Q: The target is a probable molybdenum cofactor guanylyltransferase from Sphingobacterium.

Target sequence: MIVSNDNRLPPLNGLVLIGGRSLRMGSPKEKMRWHGKEQVYYLADMLGNYCDEVYISCRAEQLDEIAGDEDIAPAYAWLSDRYTDIGPMGGILTAFEFRPDRAWLVVACDLPLIDSEALAYLIQHRDPQRIATAFKNPQDSLPEPLFAIWESSSLPILQQMQAQHKLSPRRALIQHQALSIEAPHVNTLVNVNTPAEADSVKAMINNND

Starting minibinder: MIRTFLVTLTDPEGREVKFRIVTDPDDPLGIAQLTPEGMPGSSSHFVFFLPFPVVRARQREEDEHGFIWDLELID

Predicted starting complex, target first:
Amino acid sequence: MIVSNDNRLPPLNGLVLIGGRSLRMGSPKEKMRWHGKEQVYYLADMLGNYCDEVYISCRAEQLDEIAGDEDIAPAYAWLSDRYTDIGPMGGILTAFEFRPDRAWLVVACDLPLIDSEALAYLIQHRDPQRIATAFKNPQDSLPEPLFAIWESSSLPILQQMQAQHKLSPRRALIQHQALSIEAPHVNTLVNVNTPAEADSVKAMINNND
Amino acid sequence: MIRTFLVTLTDPEGREVKFRIVTDPDDPLGIAQLTPEGMPGSSSHFVFFLPFPVVRARQREEDEHGFIWDLELID
């Protein structure tokens, strides 16, 4: 057990998750340009303002593409997911296995309305004594696992869940009483899965000054 | 001790790429990183996990996805 008499927070890394199965970084979600650049790079740049290190989670089969491709974006660091077909749990587990002594702020590309205000608010409310700090989704009052700070204490929990083939990070947040807070705006956790949702989100972004 | 290896990686379709990695053969997780010296002018780096232990200066392994790894110690 770690006894914390120290007000200093544990170091925080950032992890950008590329949604779903993506061939050669060609998935529409991570390549969508919600804010004048591809969403994956927008999120990585934003996390870089708050986190010690930022990694983009990618699939293992992309290694040969990365190693042979002269057009790889040189400003970004990549972390190959060591798991096959276990969803976002794999990226989170891989991040902790790489840096088990860091907390990880995890952000998925399918949340186009994440901004610096939401990130700053999440970090301000970080509680390292909980397994994670997450926003509550206003639609169902459940915590959002893919816009959350995961603390190192979550690693053994996630490992046990993976061994039991329980692959829902949201279940971990609920069952182990992660800190769940209200997002500063009702639209922060909107995700995009359809063309109609995409049009609605683009209108919201274009109407902000 | 961290060492540098030349890797020839062959995918299931027979396509080859060559690159250099740094890794510690004593690391049980097999954390490896593409060496910056192999990519002139780039600050990018790529972290991954070797799917096998490194136990020899030259070794050849097949992983669970059908990739063939040929590692050769070069330092």

A: The structures here are computed, so every effect on binding is a prediction rather than a measurement.

Q: Does D11N+S44R+V47I in the binder weaken or strengthen its association with the target?

A: Strengthens it, by prediction, and this design becomes the running best. N11 removes a negative charge beside target D64, which plausibly relieves repulsion. In a binder loop, R44 gives up serine's hydrogen bond to the backbone of target P74 and only grazes A77. On binder strand 4, I47 keeps the backbone hydrogen bonds to target W78 and S80 and the packing against L79 and F98, but loses Y55. No swap can be credited alone.

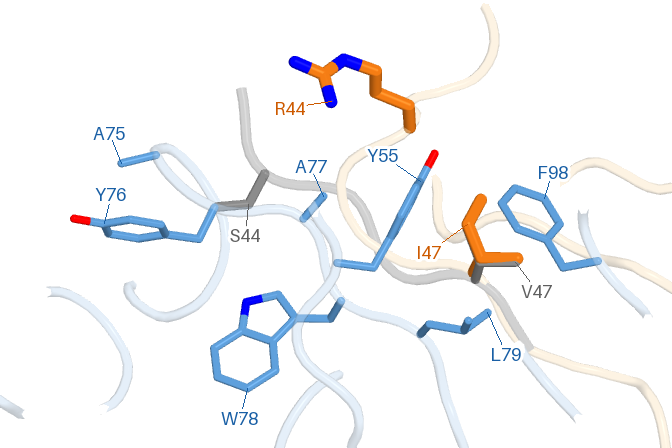
Binder swaps V47I and S44R, with old side chains gray and new ones orange, near target residues in blue, including Y55, A77, L79 and F98. In every panel, a dashed line is a polar contact in that particular model; the text counts only contacts that most of the models share.

Q: Is binding enhanced by L9V+R44Q+F49S?

A: No, predicted binding is essentially unaltered, and the running best stays. On binder strand 1, V9 loses leucine's contacts with target L63 and D64. On strand 4, S49 gives up target T94 and F98 but hydrogen-bonds to R82, while binder Q44 makes a backbone hydrogen bond with target P74. New polar contacts may offset the lost packing.

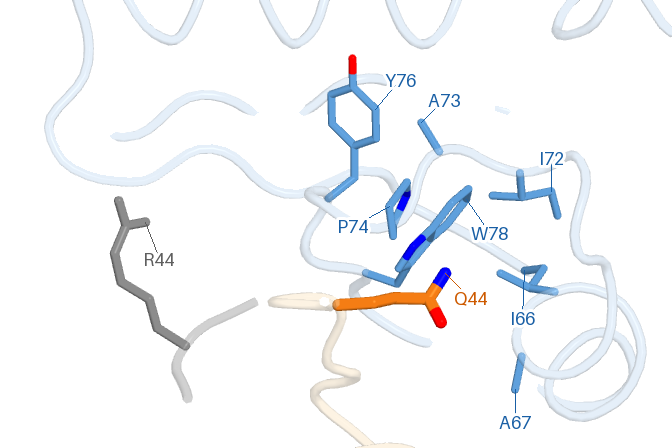
R44Q, with the old binder laid onto the new pose, near target I66, A67, I72 and P74.

Q: Would the binder bind better or worse after F48V?

A: Far better, the predictions say, and the swap is carried forward. Both side chains rest against target L63 from strand 4. Elsewhere, binder N11 gains a hydrogen bond to target D64, binder S43 pairs with the backbone of target P74, and binder P36 meets target A67, while binder L9 and L34 lose contacts. The smaller, strand-favoring valine may let the binder settle more comfortably.

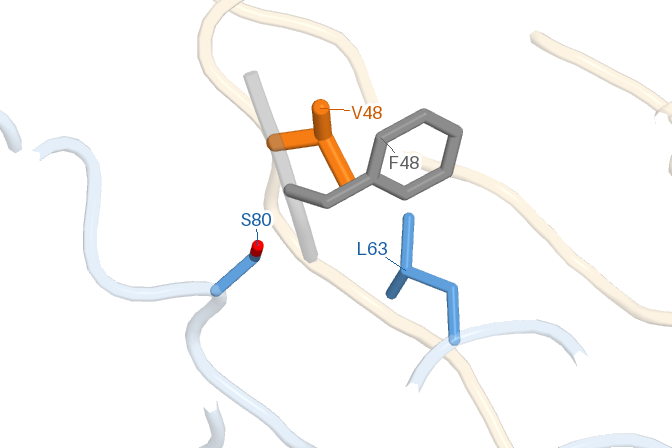
F48V beside target L63 and S80.

Q: Does G41P+S42D weaken or strengthen the association?

A: Weakens it in the model, so the design is set aside. Neither new loop residue holds a contact with the target, where binder S42 brushed target P74. Neighboring binder S43 loses its hydrogen bonding to that proline's backbone. Replacing flexible glycine with rigid proline may distort the loop, though the two swaps are not separated.

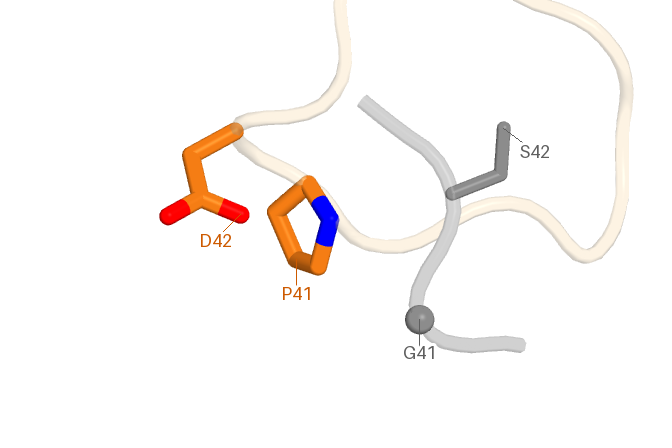
G41P and S42D, with the old binder laid onto the new pose and no target residue near enough to draw.

Q: Is binding enhanced by S43L+F46N?

A: No, it is predicted to be greatly diminished. In the running best, binder S43 hydrogen-bonds to target P74, and F46 on binder strand 4 sits against target L63, I66, A67 and W78. This design cannot be placed reliably, so its contacts are unknown. A small, polar asparagine is probably a poor match for that hydrophobic patch.

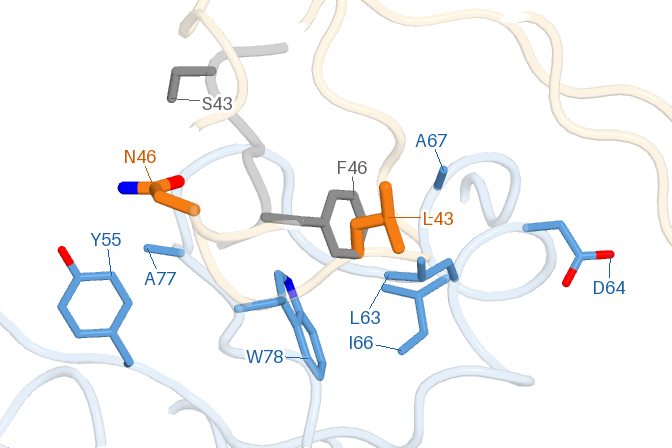
F46N and S43L, laid onto the earlier design's pose, near target L63, I66, A67 and W78.

Q: Would binding be better or worse after S42F+H65N+W69F?

A: Far worse, according to the prediction. Beforehand, binder loop residues S42 and H65 lie against target P74 and E61 respectively, the first only lightly, and W69 on binder strand 6 touches target L63. No trustworthy arrangement emerges afterward. Lost packing or an awkwardly bulky loop could be responsible, but contacts cannot settle it.

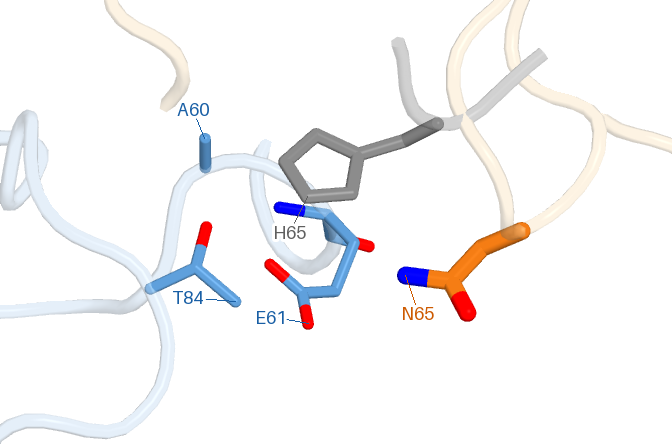
H65N, laid onto the earlier design's pose, near target A60, E61 and T84.

Q: Does I21M+S42D weaken or strengthen the association?

A: Strengthens it, as computed, and both swaps join the running best. Binder D42 now rests against target P74, which serine only brushed. Binder H45 adds a backbone hydrogen bond with target Y76, extending the strand pairing, and binder V48 reaches target S80, though binder R44 loses its packing with target P74. Position 21, on binder strand 2, has no lasting target contact before or after, so any effect is presumably indirect. S42D's presence here makes G41P the likelier cause of the earlier loss.

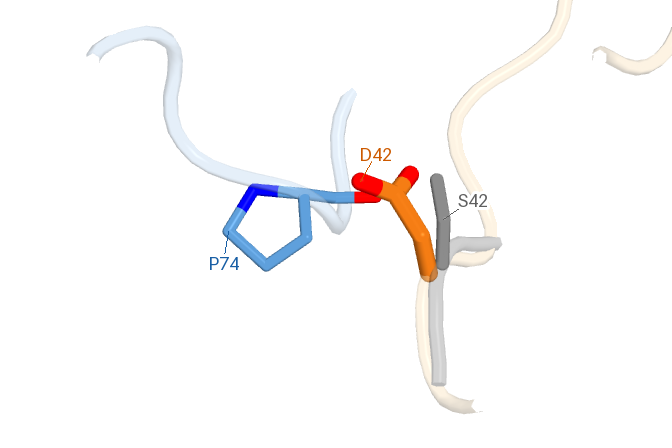
S42D beside target P74.

Q: Is binding enhanced by E13I+S43W+H65Y?

A: No, modelled binding is diminished. All three are binder loop positions, and 13 makes no stable contact either way. Y65 keeps target E61 and adds A60 and a hydrogen bond to T84. However, binder W43 trades a backbone hydrogen bond with target P74 for packing, binder D42 loses that proline, and binder H45 loses its bond to target Y76. The disturbed backbone pairing seems to outweigh the additions.

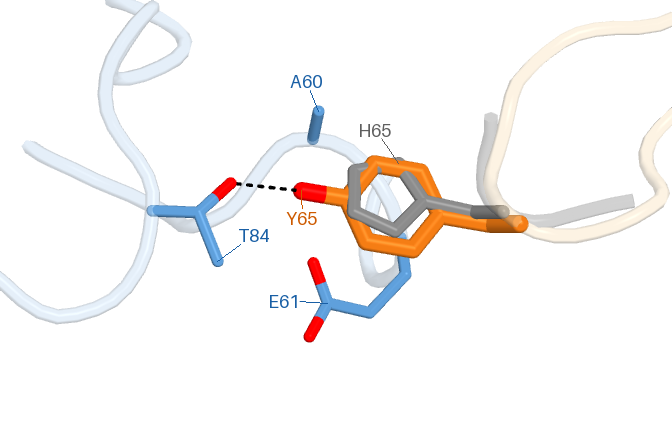
H65Y near target A60, E61 and T84.

Q: Would the binder do better or worse after E13F+F49D?

A: It is expected to bind far worse. Binder F13 finds no lasting contact. Binder F49 lies across target R82, T94, E97 and F98, whereas D49 keeps only R82, with a salt bridge. Since the design carrying serine here held level, lost packing is probably only part of the cost. A negative charge may be unwelcome near target E97 and nonpolar F98.

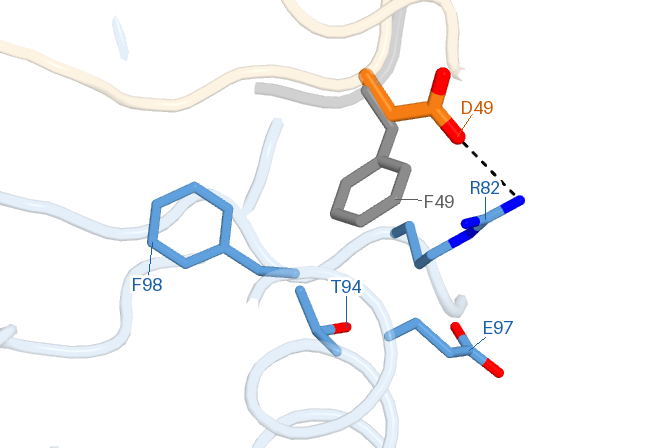
F49D among target R82, T94, E97 and F98.

Q: Does F19V+I47M weaken or strengthen the association?

A: Weakens it, by prediction. On binder strand 2, V19 hardly reaches target A67, which phenylalanine covered. Binder M47 retains the backbone pairing and target Y55 and F98 but loses L79, and binder V48 slips off target L63. A branched side chain may fit position 47 better, though losing the ring at 19 could matter as much.

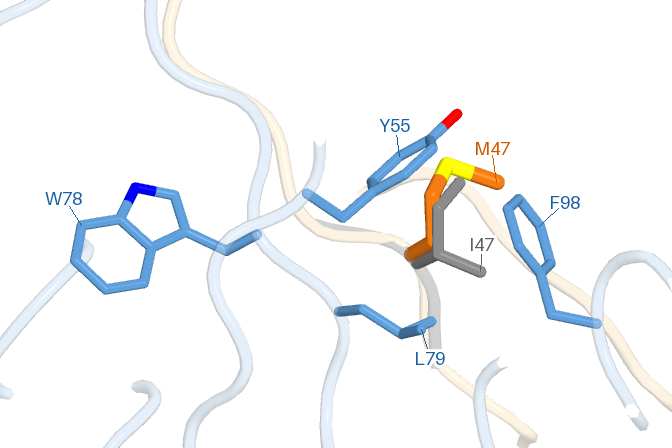
I47M near target Y55, W78, L79 and F98.

Q: Is binding enhanced by E13V+F46H+I47V?

A: No, it is greatly diminished in the model. Binder V13 holds no contact, and V47 keeps isoleucine's partners. Binder H46 still meets target L63, I66 and W78 but loses A67, while binder D42 and V48 lose their packing. The more polar ring on a hydrophobic patch is the likeliest cause, although it is not isolated.

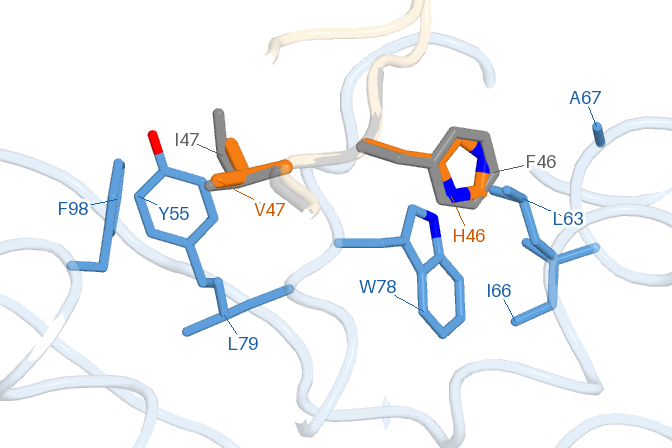
F46H and I47V near target Y55, L63, I66, W78, L79 and F98.

Q: Would binding be better or worse after E13K+L29K+F46Y?

A: Worse, the predictions suggest. Neither loop lysine engages the target, whereas binder L29 grazed target R82 and E97. Binder Y46 keeps all of phenylalanine's partners, but binder V48 and W69 lose target L63 and binder P36 loses target A67, despite new packing by binder F19 and R44. Accommodating the extra hydroxyl may shift the neighbors.

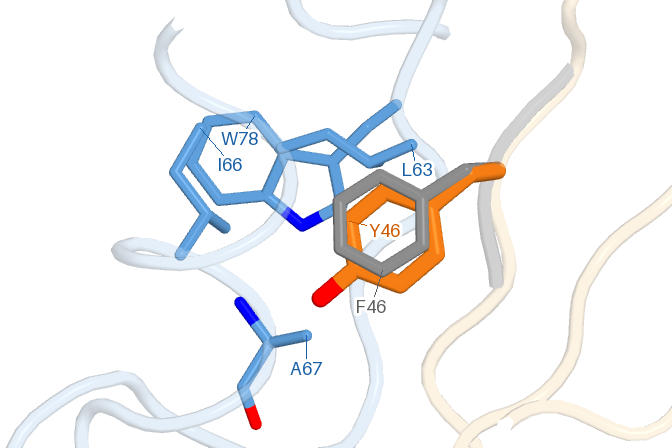
F46Y against target L63, I66, A67 and W78.

Q: Does R15L+F46L weaken or strengthen the association?

A: Weakens it sharply, as computed, leaving no dependable pose to inspect. R15, on binder strand 2, has no steady partner in the running best, so suspicion falls on F46L. Leucine is hydrophobic but may not fill the space among target L63, I66, A67 and W78 as a flat ring does.

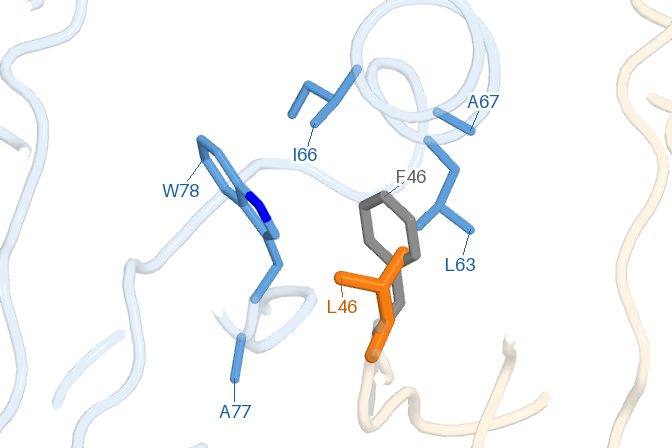
F46L, laid onto the earlier design's pose, near target L63, I66, A67 and W78.

Q: Is binding enhanced by S43Y+R44W?

A: No, predicted binding is diminished. In the running best, binder R44 hydrogen-bonds to the backbone of target I66, A67, D69 and I72, around the end of a helix, where exposed carbonyls suit arginine. W44 loses those bonds and instead lies against target A67, I72, P74 and Y76. Binder Y43 also loses serine's backbone bond with target P74. Aromatic packing appears not to repay the lost hydrogen bonds.

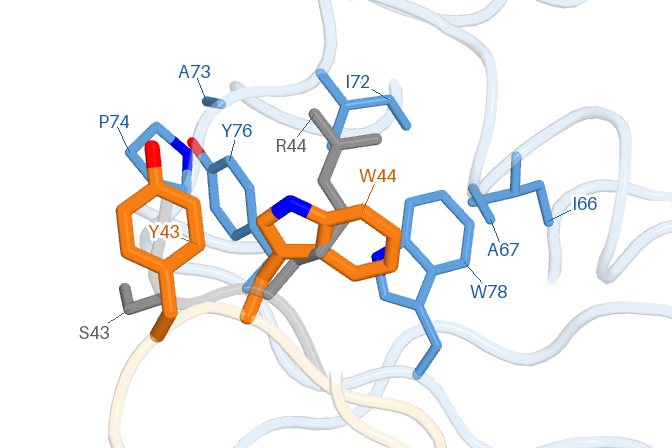
R44W and S43Y near target I66, A67, I72, P74 and Y76.

Q: Would the binder bind better or worse after E13S?

A: Neither, it is expected to be similar, and the swap is not kept. Neither glutamate nor serine at this loop position holds a target contact, which fits the indifference.

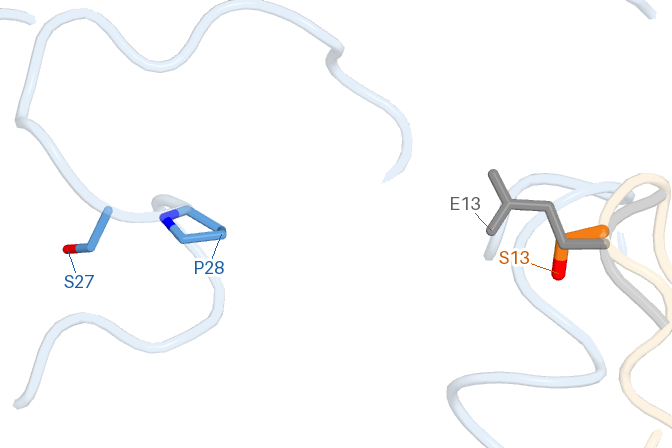
E13S with target S27 and P28.

Q: Does F49M weaken or strengthen the association?

A: Does neither in the predictions, so the running best keeps F49. Methionine covers the same target residues, R82, T94, E97 and F98. Binder H65 gains target T84, while binder V48 loses target S80. A flexible nonpolar chain can apparently stand in for the ring.

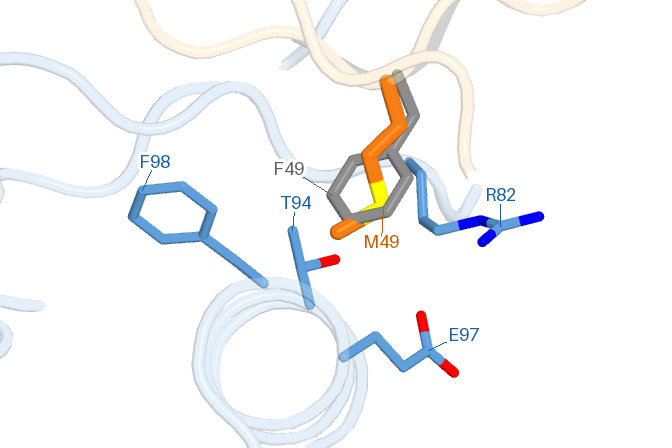
F49M among target R82, T94, E97 and F98.

Q: Which design is best overall?

A: The one carrying D11N+I21M+S42D+S44R+V47I+F48V. It is predicted to bind far better than the start, with a confidently modelled interface.

Final sequence: MIRTFLVTLTNPEGREVKFRMVTDPDDPLGIAQLTPEGMPGDSRHFIVFLPFPVVRARQREEDEHGFIWDLELID

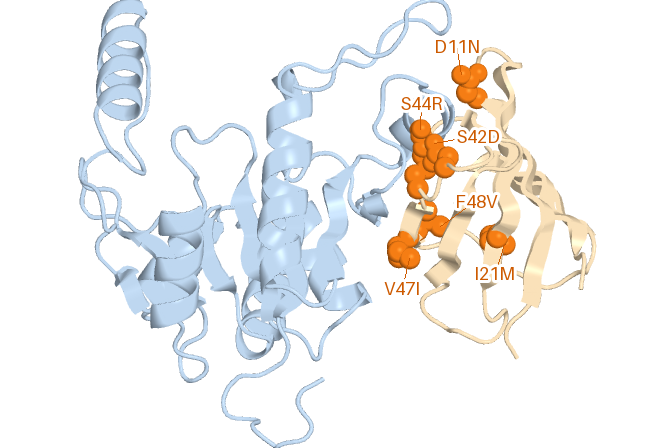
The whole final complex, with the target pale blue, the binder pale orange and side chains that differ from the start as orange spheres.

Q: What does this target want from a binder?

A: The predictions favor a strand that pairs with the target's own, through backbone bonds from binder H45 and I47 to target Y76, W78 and S80. Along that binder strand they favor phenylalanine at 46 for the patch around target L63 and W78: every design replacing it fares worse, though each carries other swaps. They favor a branched hydrophobic residue at 47, and valine over phenylalanine at 48, the clearest single gain. At 49, phenylalanine and methionine both serve, and serine is tolerated in one combination.

Around the strand, the favored binder has neutral N11 beside target D64, D42 and S43 against target P74, and R44 bonding to the target helix's end. It also keeps F19 on target A67 and W69 on target L63. On the less certain evidence of combined swaps, the predictions argue against proline at binder position 41, bulky residues at 42 and 43, tryptophan at 44 and a negative charge at 49.